Fitting a minibinder to an arginine-rich site on a DUF4031 protein

A surface that mixes positive charges with exposed nonpolar groups poses a double problem: a binder must cover the greasy parts while leaving each charge a partner or access to water. The target here, a DUF4031 domain-containing protein from Micrococcales, presented such a surface, with arginine-rich helices beside a strand bearing leucine, tryptophan and proline.

Target sequence: MTVLLDPPLWPRHGRVWGHLVSDSTLDELHALADRAGIPRRAFDLDHYDVPAERYDDLVALGAQLVDSRELVRRLRASGLRVTARDRRAGRRAGPGTGPGTTNGGRLP

Starting minibinder, a helical protein of 92 residues: DLSDEVDYLKDMLFEYYPELSDAEVGRLTVAIERIFVDDDAGRVSPAARRAVESLLRRFFSEVIRENARLGNRAGARRARARYARFLRRLRQ

All structures and outcomes described here were predicted by a model, and none was checked by experiment. At each step, a script introduced mutations into the parent, meaning the best design so far. Mutations always refer to the binder, and they were carried forward only when the variant became the new parent.

Step 1 introduced D7W/D11W/Y16L/V25H. On the binder's first helix, D7 and D11 formed salt bridges with target R76 and R81, respectively, and Y16 grazed target P11. Binder V25, on the second helix, rested against target R88. The calculation strongly disfavored the variant, and no reliable binding arrangement emerged. Trading two acids for bulky rings probably left the arginines without partners, though the four mutations could not be judged separately.

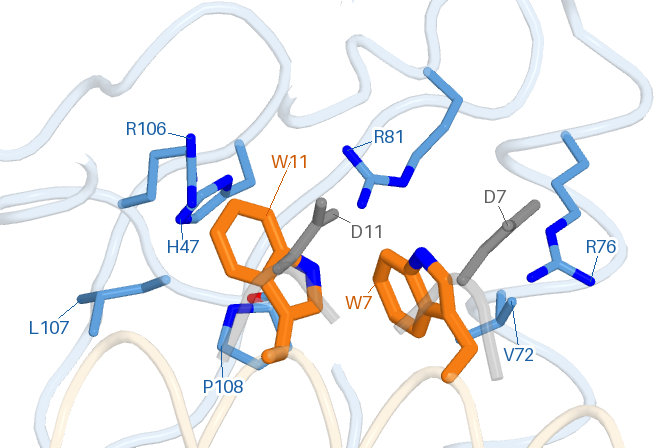
D11W and D7W near target V72, R76 and R81, with old side chains in gray, new ones in orange and target residues in blue. These views use one predicted model apiece and draw its polar contacts as dashes; the text goes by what most predictions agree on, which may be fewer bonds.

Step 2 tried E19N/L70I. Binder E19 lay in a loop without lasting contact, whereas L70, on the third helix, covered target G14, R15 and V16. This pair was also strongly disfavored, and its placement became uncertain. Isoleucine branches closer to the backbone than leucine and may have fitted that patch poorly.

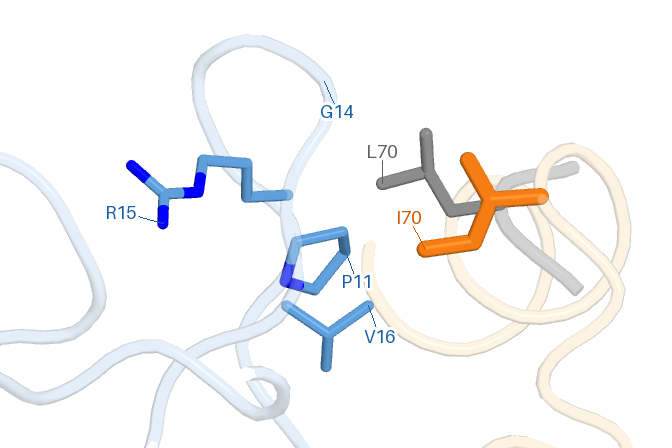
L70I beside target P11, G14, R15 and V16.

In step 3, D11Q/L70Q put glutamine in place of both the acid paired with target R81 and the leucine covering target G14 to V16. The variant was disfavored and could not be docked with confidence. A neutral, polar amide presumably supplied neither the charge of one residue nor the nonpolar surface of the other.

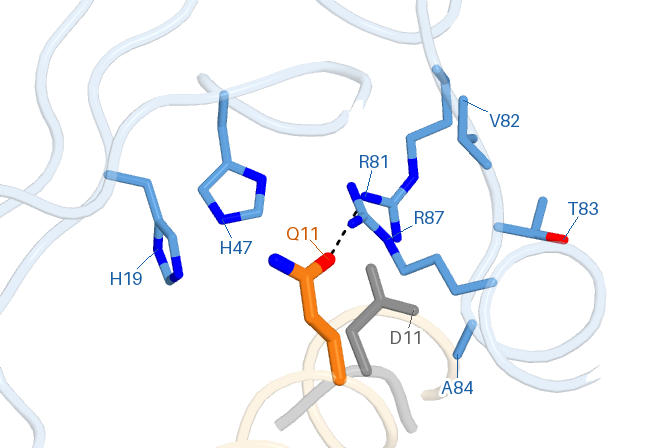
D11Q with target R81, A84 and R87.

Step 4 combined D11I/F14L/D22S/R78F. Binder D11 and D22 paired with target R81 and R88, F14 brushed target A84 and R88, and R78, on the fourth helix, leaned on target P7. The calculation strongly disfavored the set and gave no dependable complex. Removing two acids from a positively charged interface was a plausible cause.

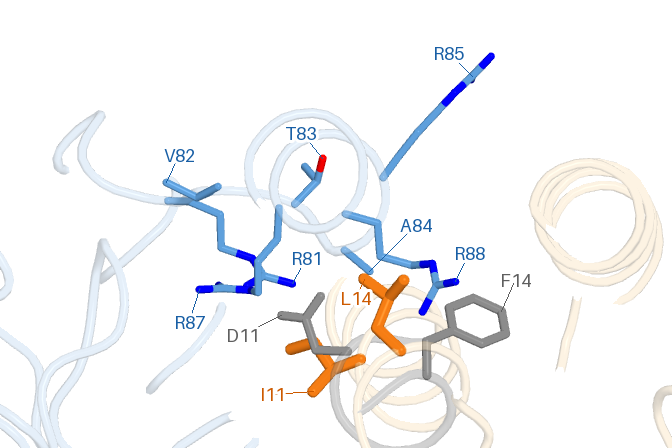
D11I and F14L, overlaid on the parent complex, near target R81, A84 and R88.

Step 5 made Y8A/D11T/L55M/V63R. Binder Y8 hydrogen-bonded to target D6 and H19 while nestling among target W10, H19, S68 and V72. Binder D11 held target R81, V63 lay against target L9, W10 and P11, and L55 had no regular partner. These mutations were heavily disfavored, leaving the binding geometry unresolved. Alanine cannot fill the space of a tyrosine, and the lost acid or the new charge facing a nonpolar strand may have added to the cost.

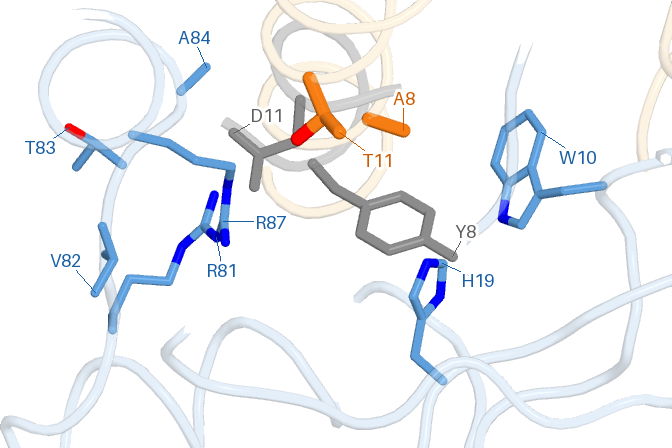
D11T and Y8A, overlaid on the parent complex, near target W10, H19 and R81.

Step 6, R58V/R82M, replaced two binder arginines. R58, on the third helix, made no persistent contact, and R82, on the fourth, only skimmed target L9, W10 and S68. The calculation favored this variant, which became the parent. V58 remained unengaged and M82 just reached target L9, while binder E5 settled against target R69. The contacts explained little, but shedding positive charge may have suited an arginine-rich partner.

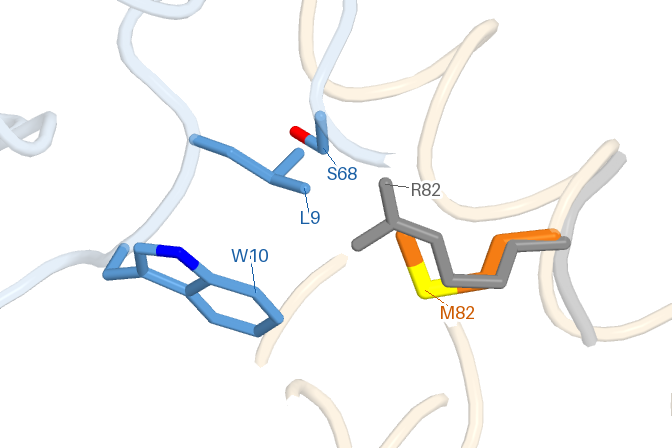
R82M beside target L9, W10 and S68.

Step 7 applied Y8R/L70F to the new parent, in which Y8 hydrogen-bonded to target D6, W10 and H19, and L70 still covered target G14 to V16. The result was strongly disfavored, with no trustworthy placement. A flexible, charged arginine was probably a poor substitute for the tyrosine ring, and phenylalanine may have been the wrong shape for the leucine's patch.

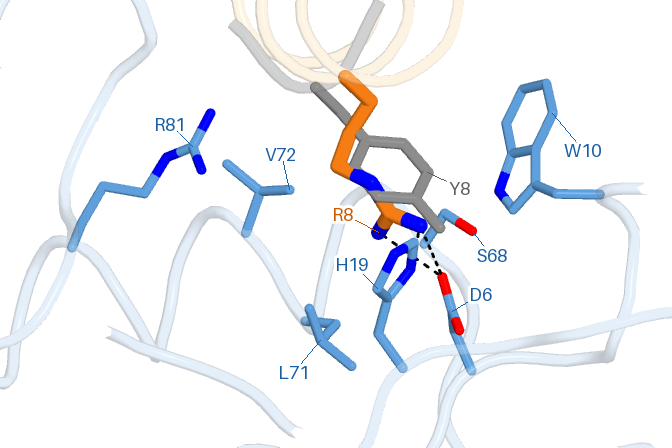
Y8R among target D6, W10, H19, S68 and V72.

Step 8 tested D7E/R78A. Binder D7 now made a salt bridge and a backbone hydrogen bond with target R81, while R78 touched target P7 and bonded to the backbone of target P8. The calculation rated the variant about level with the parent, which was retained. E7 kept the salt bridge and lay along target R76 and R81, and A78 merely grazed target L9. Either acid seemed acceptable at position 7, and the arginine's contacts were dispensable or offset.

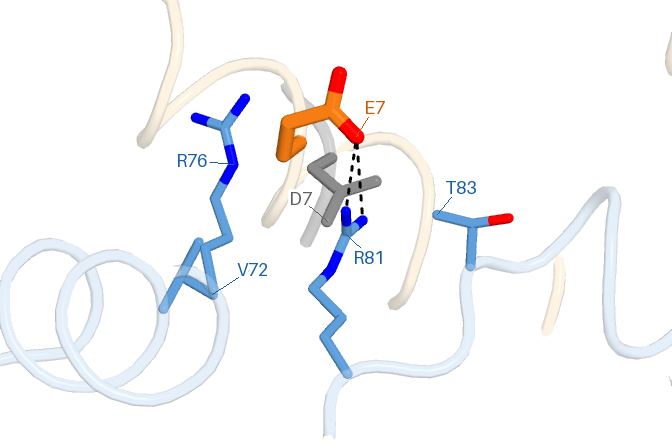
D7E with target V72, R76, R81 and T83.

In step 9, F14R/M82R altered two residues in marginal contact, F14 with target A84 and M82 with target L9. The pair was strongly disfavored, and the binder found no well-defined position. Since little direct contact had been given up, repulsion between the added arginines and those of the target was a reasonable explanation.

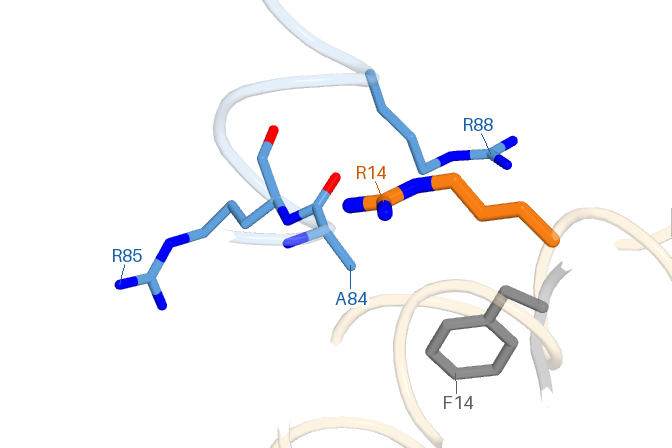
F14R, overlaid on the parent complex, near target A84, R85 and R88.

Step 10 introduced D22S/E66G, where D22 had paired with target R88 and E66 had rested on target P11. The variant was neither favored nor disfavored, so the parent stayed. S22 lost regular contact and G66 scarcely reached the proline, while binder F14 gained packing against target A84. The salt bridge from position 22 apparently added little, as is common for ion pairs exposed to water.

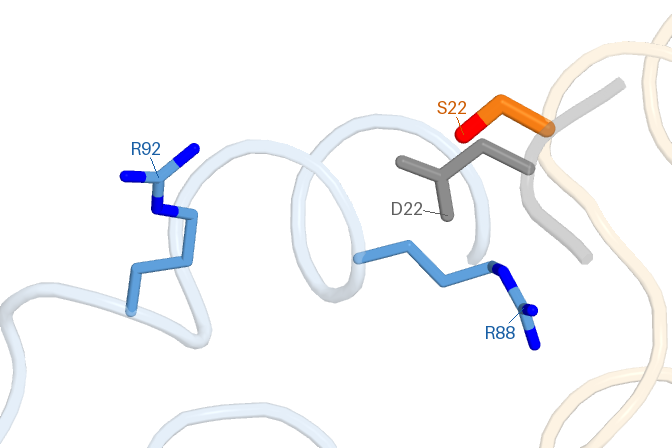
D22S near target R88 and R92.

Step 11, F59L/V63L, changed the third helix where F59 met target W10 and V63 met target W10 and P11. Favored by the calculation, both mutations were carried forward. L59 still touched the tryptophan, and L63 spanned target L9, W10 and P11, although binder Y8 lost its hydrogen bonds to target D6 and H19. Together, a smaller residue and a larger one may have followed the strand's contour more closely.

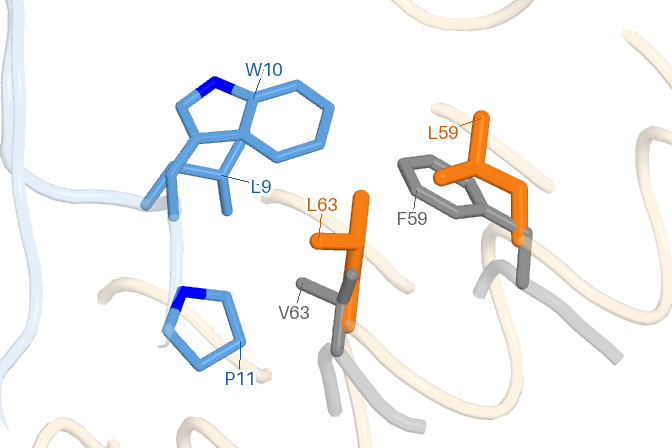
V63L and F59L against target L9, W10 and P11.

Step 12 made L70A/R78E. In this parent, L70 contacted target P11, G14 and V16, and R78 engaged target P7 and P8. The calculation disfavored the variant by a wide margin and could not place it reliably. Alanine had been tolerated at position 78, so the shortened side chain at 70 or the new acid seemed a likelier cause than loss of the arginine itself.

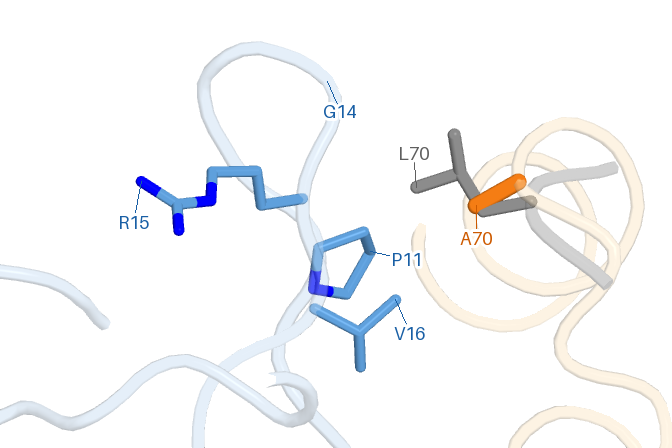
L70A beside target P11, G14, R15 and V16.

Step 13 brought Y17E/P18W to the loop after the first helix, where Y17 brushed target R88 and P18 bonded to it through the backbone. This change was strongly disfavored. Neither new residue held a contact, and the binder shifted, separating its D4 from target R73 and its Y8 from target V72. The original loop may have helped position the first helix.

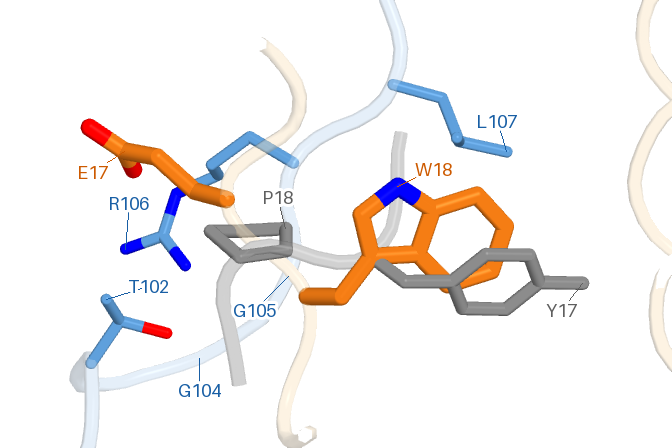
P18W and Y17E, with the parent superimposed on the variant, near target T102, R106 and L107.

Step 14 tried L20D/V25E. The backbone of binder L20 hydrogen-bonded to target R88, and V25 lay against target R85 and R88. The calculation strongly disfavored the two acids. Neither engaged the target consistently, and the binder moved, weakening several contacts of its first helix. Nearby arginines evidently did not guarantee salt bridges, and the nonpolar residues may have been supporting the local fold.

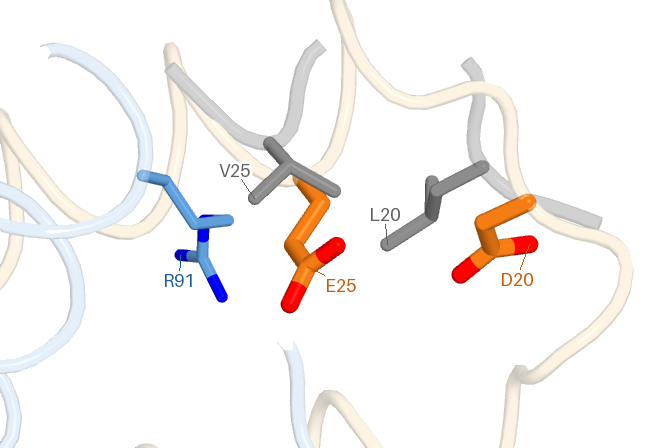
V25E and L20D, with the parent superimposed on the variant, near target R91.

In step 15, L20I/L70I exchanged two leucines for their isomer, one bonded through its backbone to target R88 and the other covering target P11, G14 and V16. The exchange was heavily disfavored. I20 preserved the hydrogen bond, but I70 retained only target V16, and binder L63 lost target L9. As in step 2, branching near the backbone appeared ill-suited to position 70, although L70I was never tested alone.

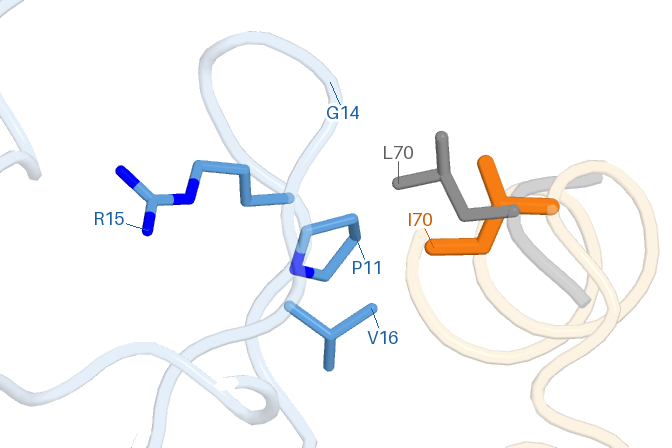
L70I with target P11, G14, R15 and V16.

Step 16 paired M12R/R78E. Binder M12, on the first helix, touched target W10, and R78 contacted target P7 and the backbone of P8. The variant was strongly disfavored. Binder R12 kept the tryptophan contact and added a hydrogen bond to target H19 and a salt bridge to target D49. However, E78 lost the backbone bond, and the binder shifted, giving up packing against target R73 and R81. Attractive local contacts seemingly failed to repay that rearrangement.

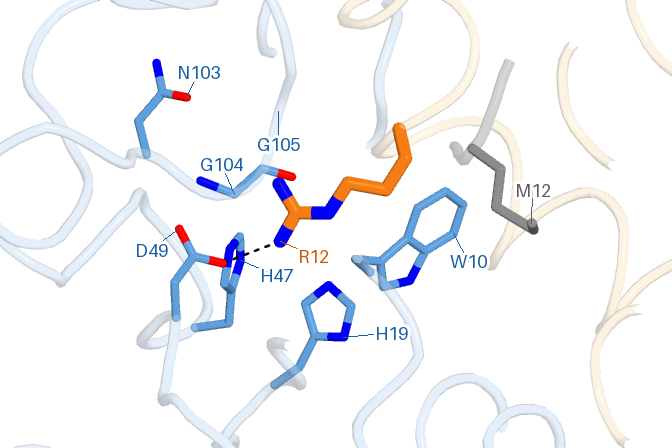
M12R among target W10, H19, H47 and D49.

Step 17 tested Y16F/L20W. Binder Y16 had no stable partner, while L20 made its backbone bond to target R88. The calculation strongly disfavored this pair. F16 only grazed target W10, W20 lost the hydrogen bond, and binder L59 came away from target W10. The bulky tryptophan may have distorted the loop, though a cost from removing the tyrosine hydroxyl could not be excluded.

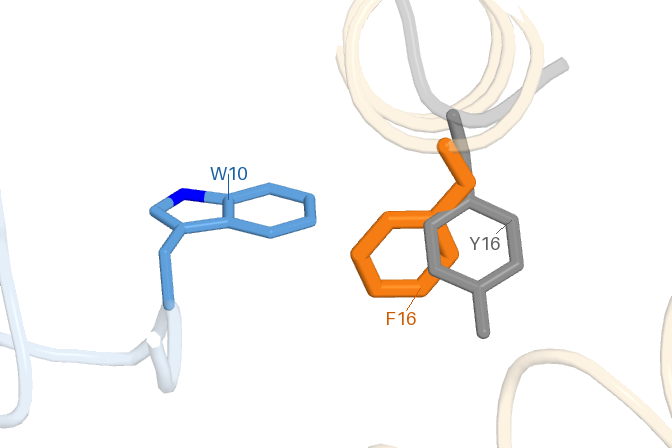
Y16F beside target W10.

Step 18 made D11H/E19D. Binder D11 paired with target R81 and both touched and hydrogen-bonded to target A84, whereas E19 remained unengaged. The variant was disfavored. H11 exchanged those contacts for a hydrogen bond to target R87, and D19 found no partner. A largely neutral histidine probably could not replace the carboxylate, in keeping with the other substitutions at position 11.

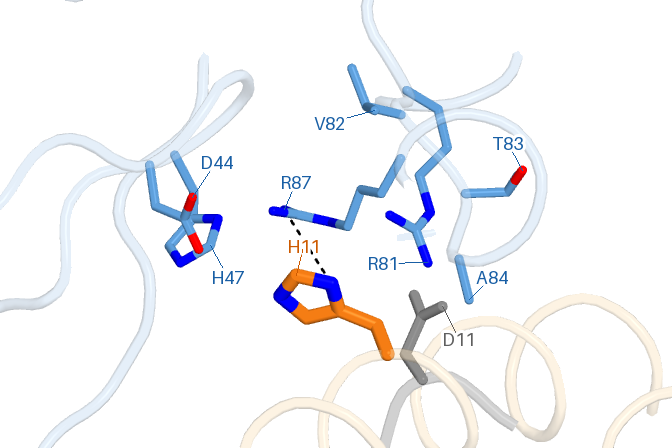
D11H with target R81, A84 and R87.

Step 19 combined E5D/M12R/I64Y/A81K. Binder E5 rested on target R69 and M12 on target W10, while I64 and A81 had no sustained contact. The calculation favored the combination, making it the parent. D5 added a salt bridge to target R69, and binder R12 lay against target W10 and H19 despite approaching the like charge of target R87. Y64 and K81 made no steady contact, but binder Y16 now met target W10. The new salt bridge and fuller cover of the tryptophan were plausible benefits, though no mutation was isolated. Comparison with step 16 suggested that the fate of M12R depended on the mutations accompanying it.

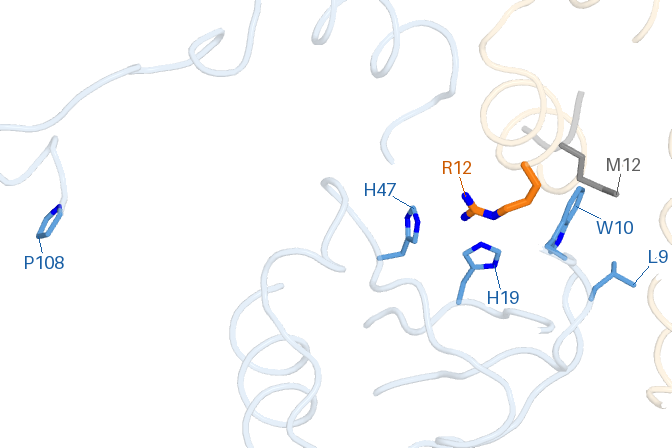
M12R near target L9, W10, H19 and H47.

The step 19 variant was the best design overall, and the calculation strongly favored it over the start. It carried R58V/R82M, F59L/V63L and E5D/M12R/I64Y/A81K, and its interface was predicted with confidence.

Final sequence: DLSDDVDYLKDRLFEYYPELSDAEVGRLTVAIERIFVDDDAGRVSPAARRAVESLLRVLFSELYRENARLGNRAGARRARKMYARFLRRLRQ

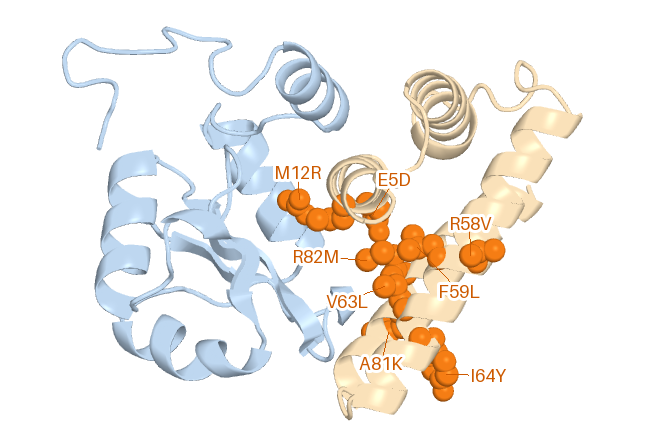
The final complex, with the target in pale blue, the binder in pale orange and side chains that differ from the start as orange spheres.

Against this target, the predictions favored an acidic first helix, with binder positions 4, 5, 7 and 11 facing target R69, R73, R76 and R81. Position 7 accepted either acid, whereas every variant lacking D11 was disfavored. So were both variants lacking Y8, whose ring lay against target W10, S68 and V72. For the target strand from L9 to P11, the preferred design offered leucines at 59 and 63, a backbone hydrogen bond from N67, and further cover from binder R12 and Y16. Leucine was also preferred at 70, beside target G14 and V16, over smaller, polar, aromatic or differently branched residues. Because mutations always came in groups, these assignments remained inferences.

The predictions left more freedom at binder positions 22 and 66, and tolerated alanine at 78, although both variants with glutamate there fared poorly. They argued against adding arginines at 14 and 82 together, replacing V25 with polar residues, or disturbing loop positions 17, 18 and 20 near target R88. Overall, they favored acids placed where they could reach the target's arginines, with closely fitting nonpolar side chains kept along the strand and around the binder's loop.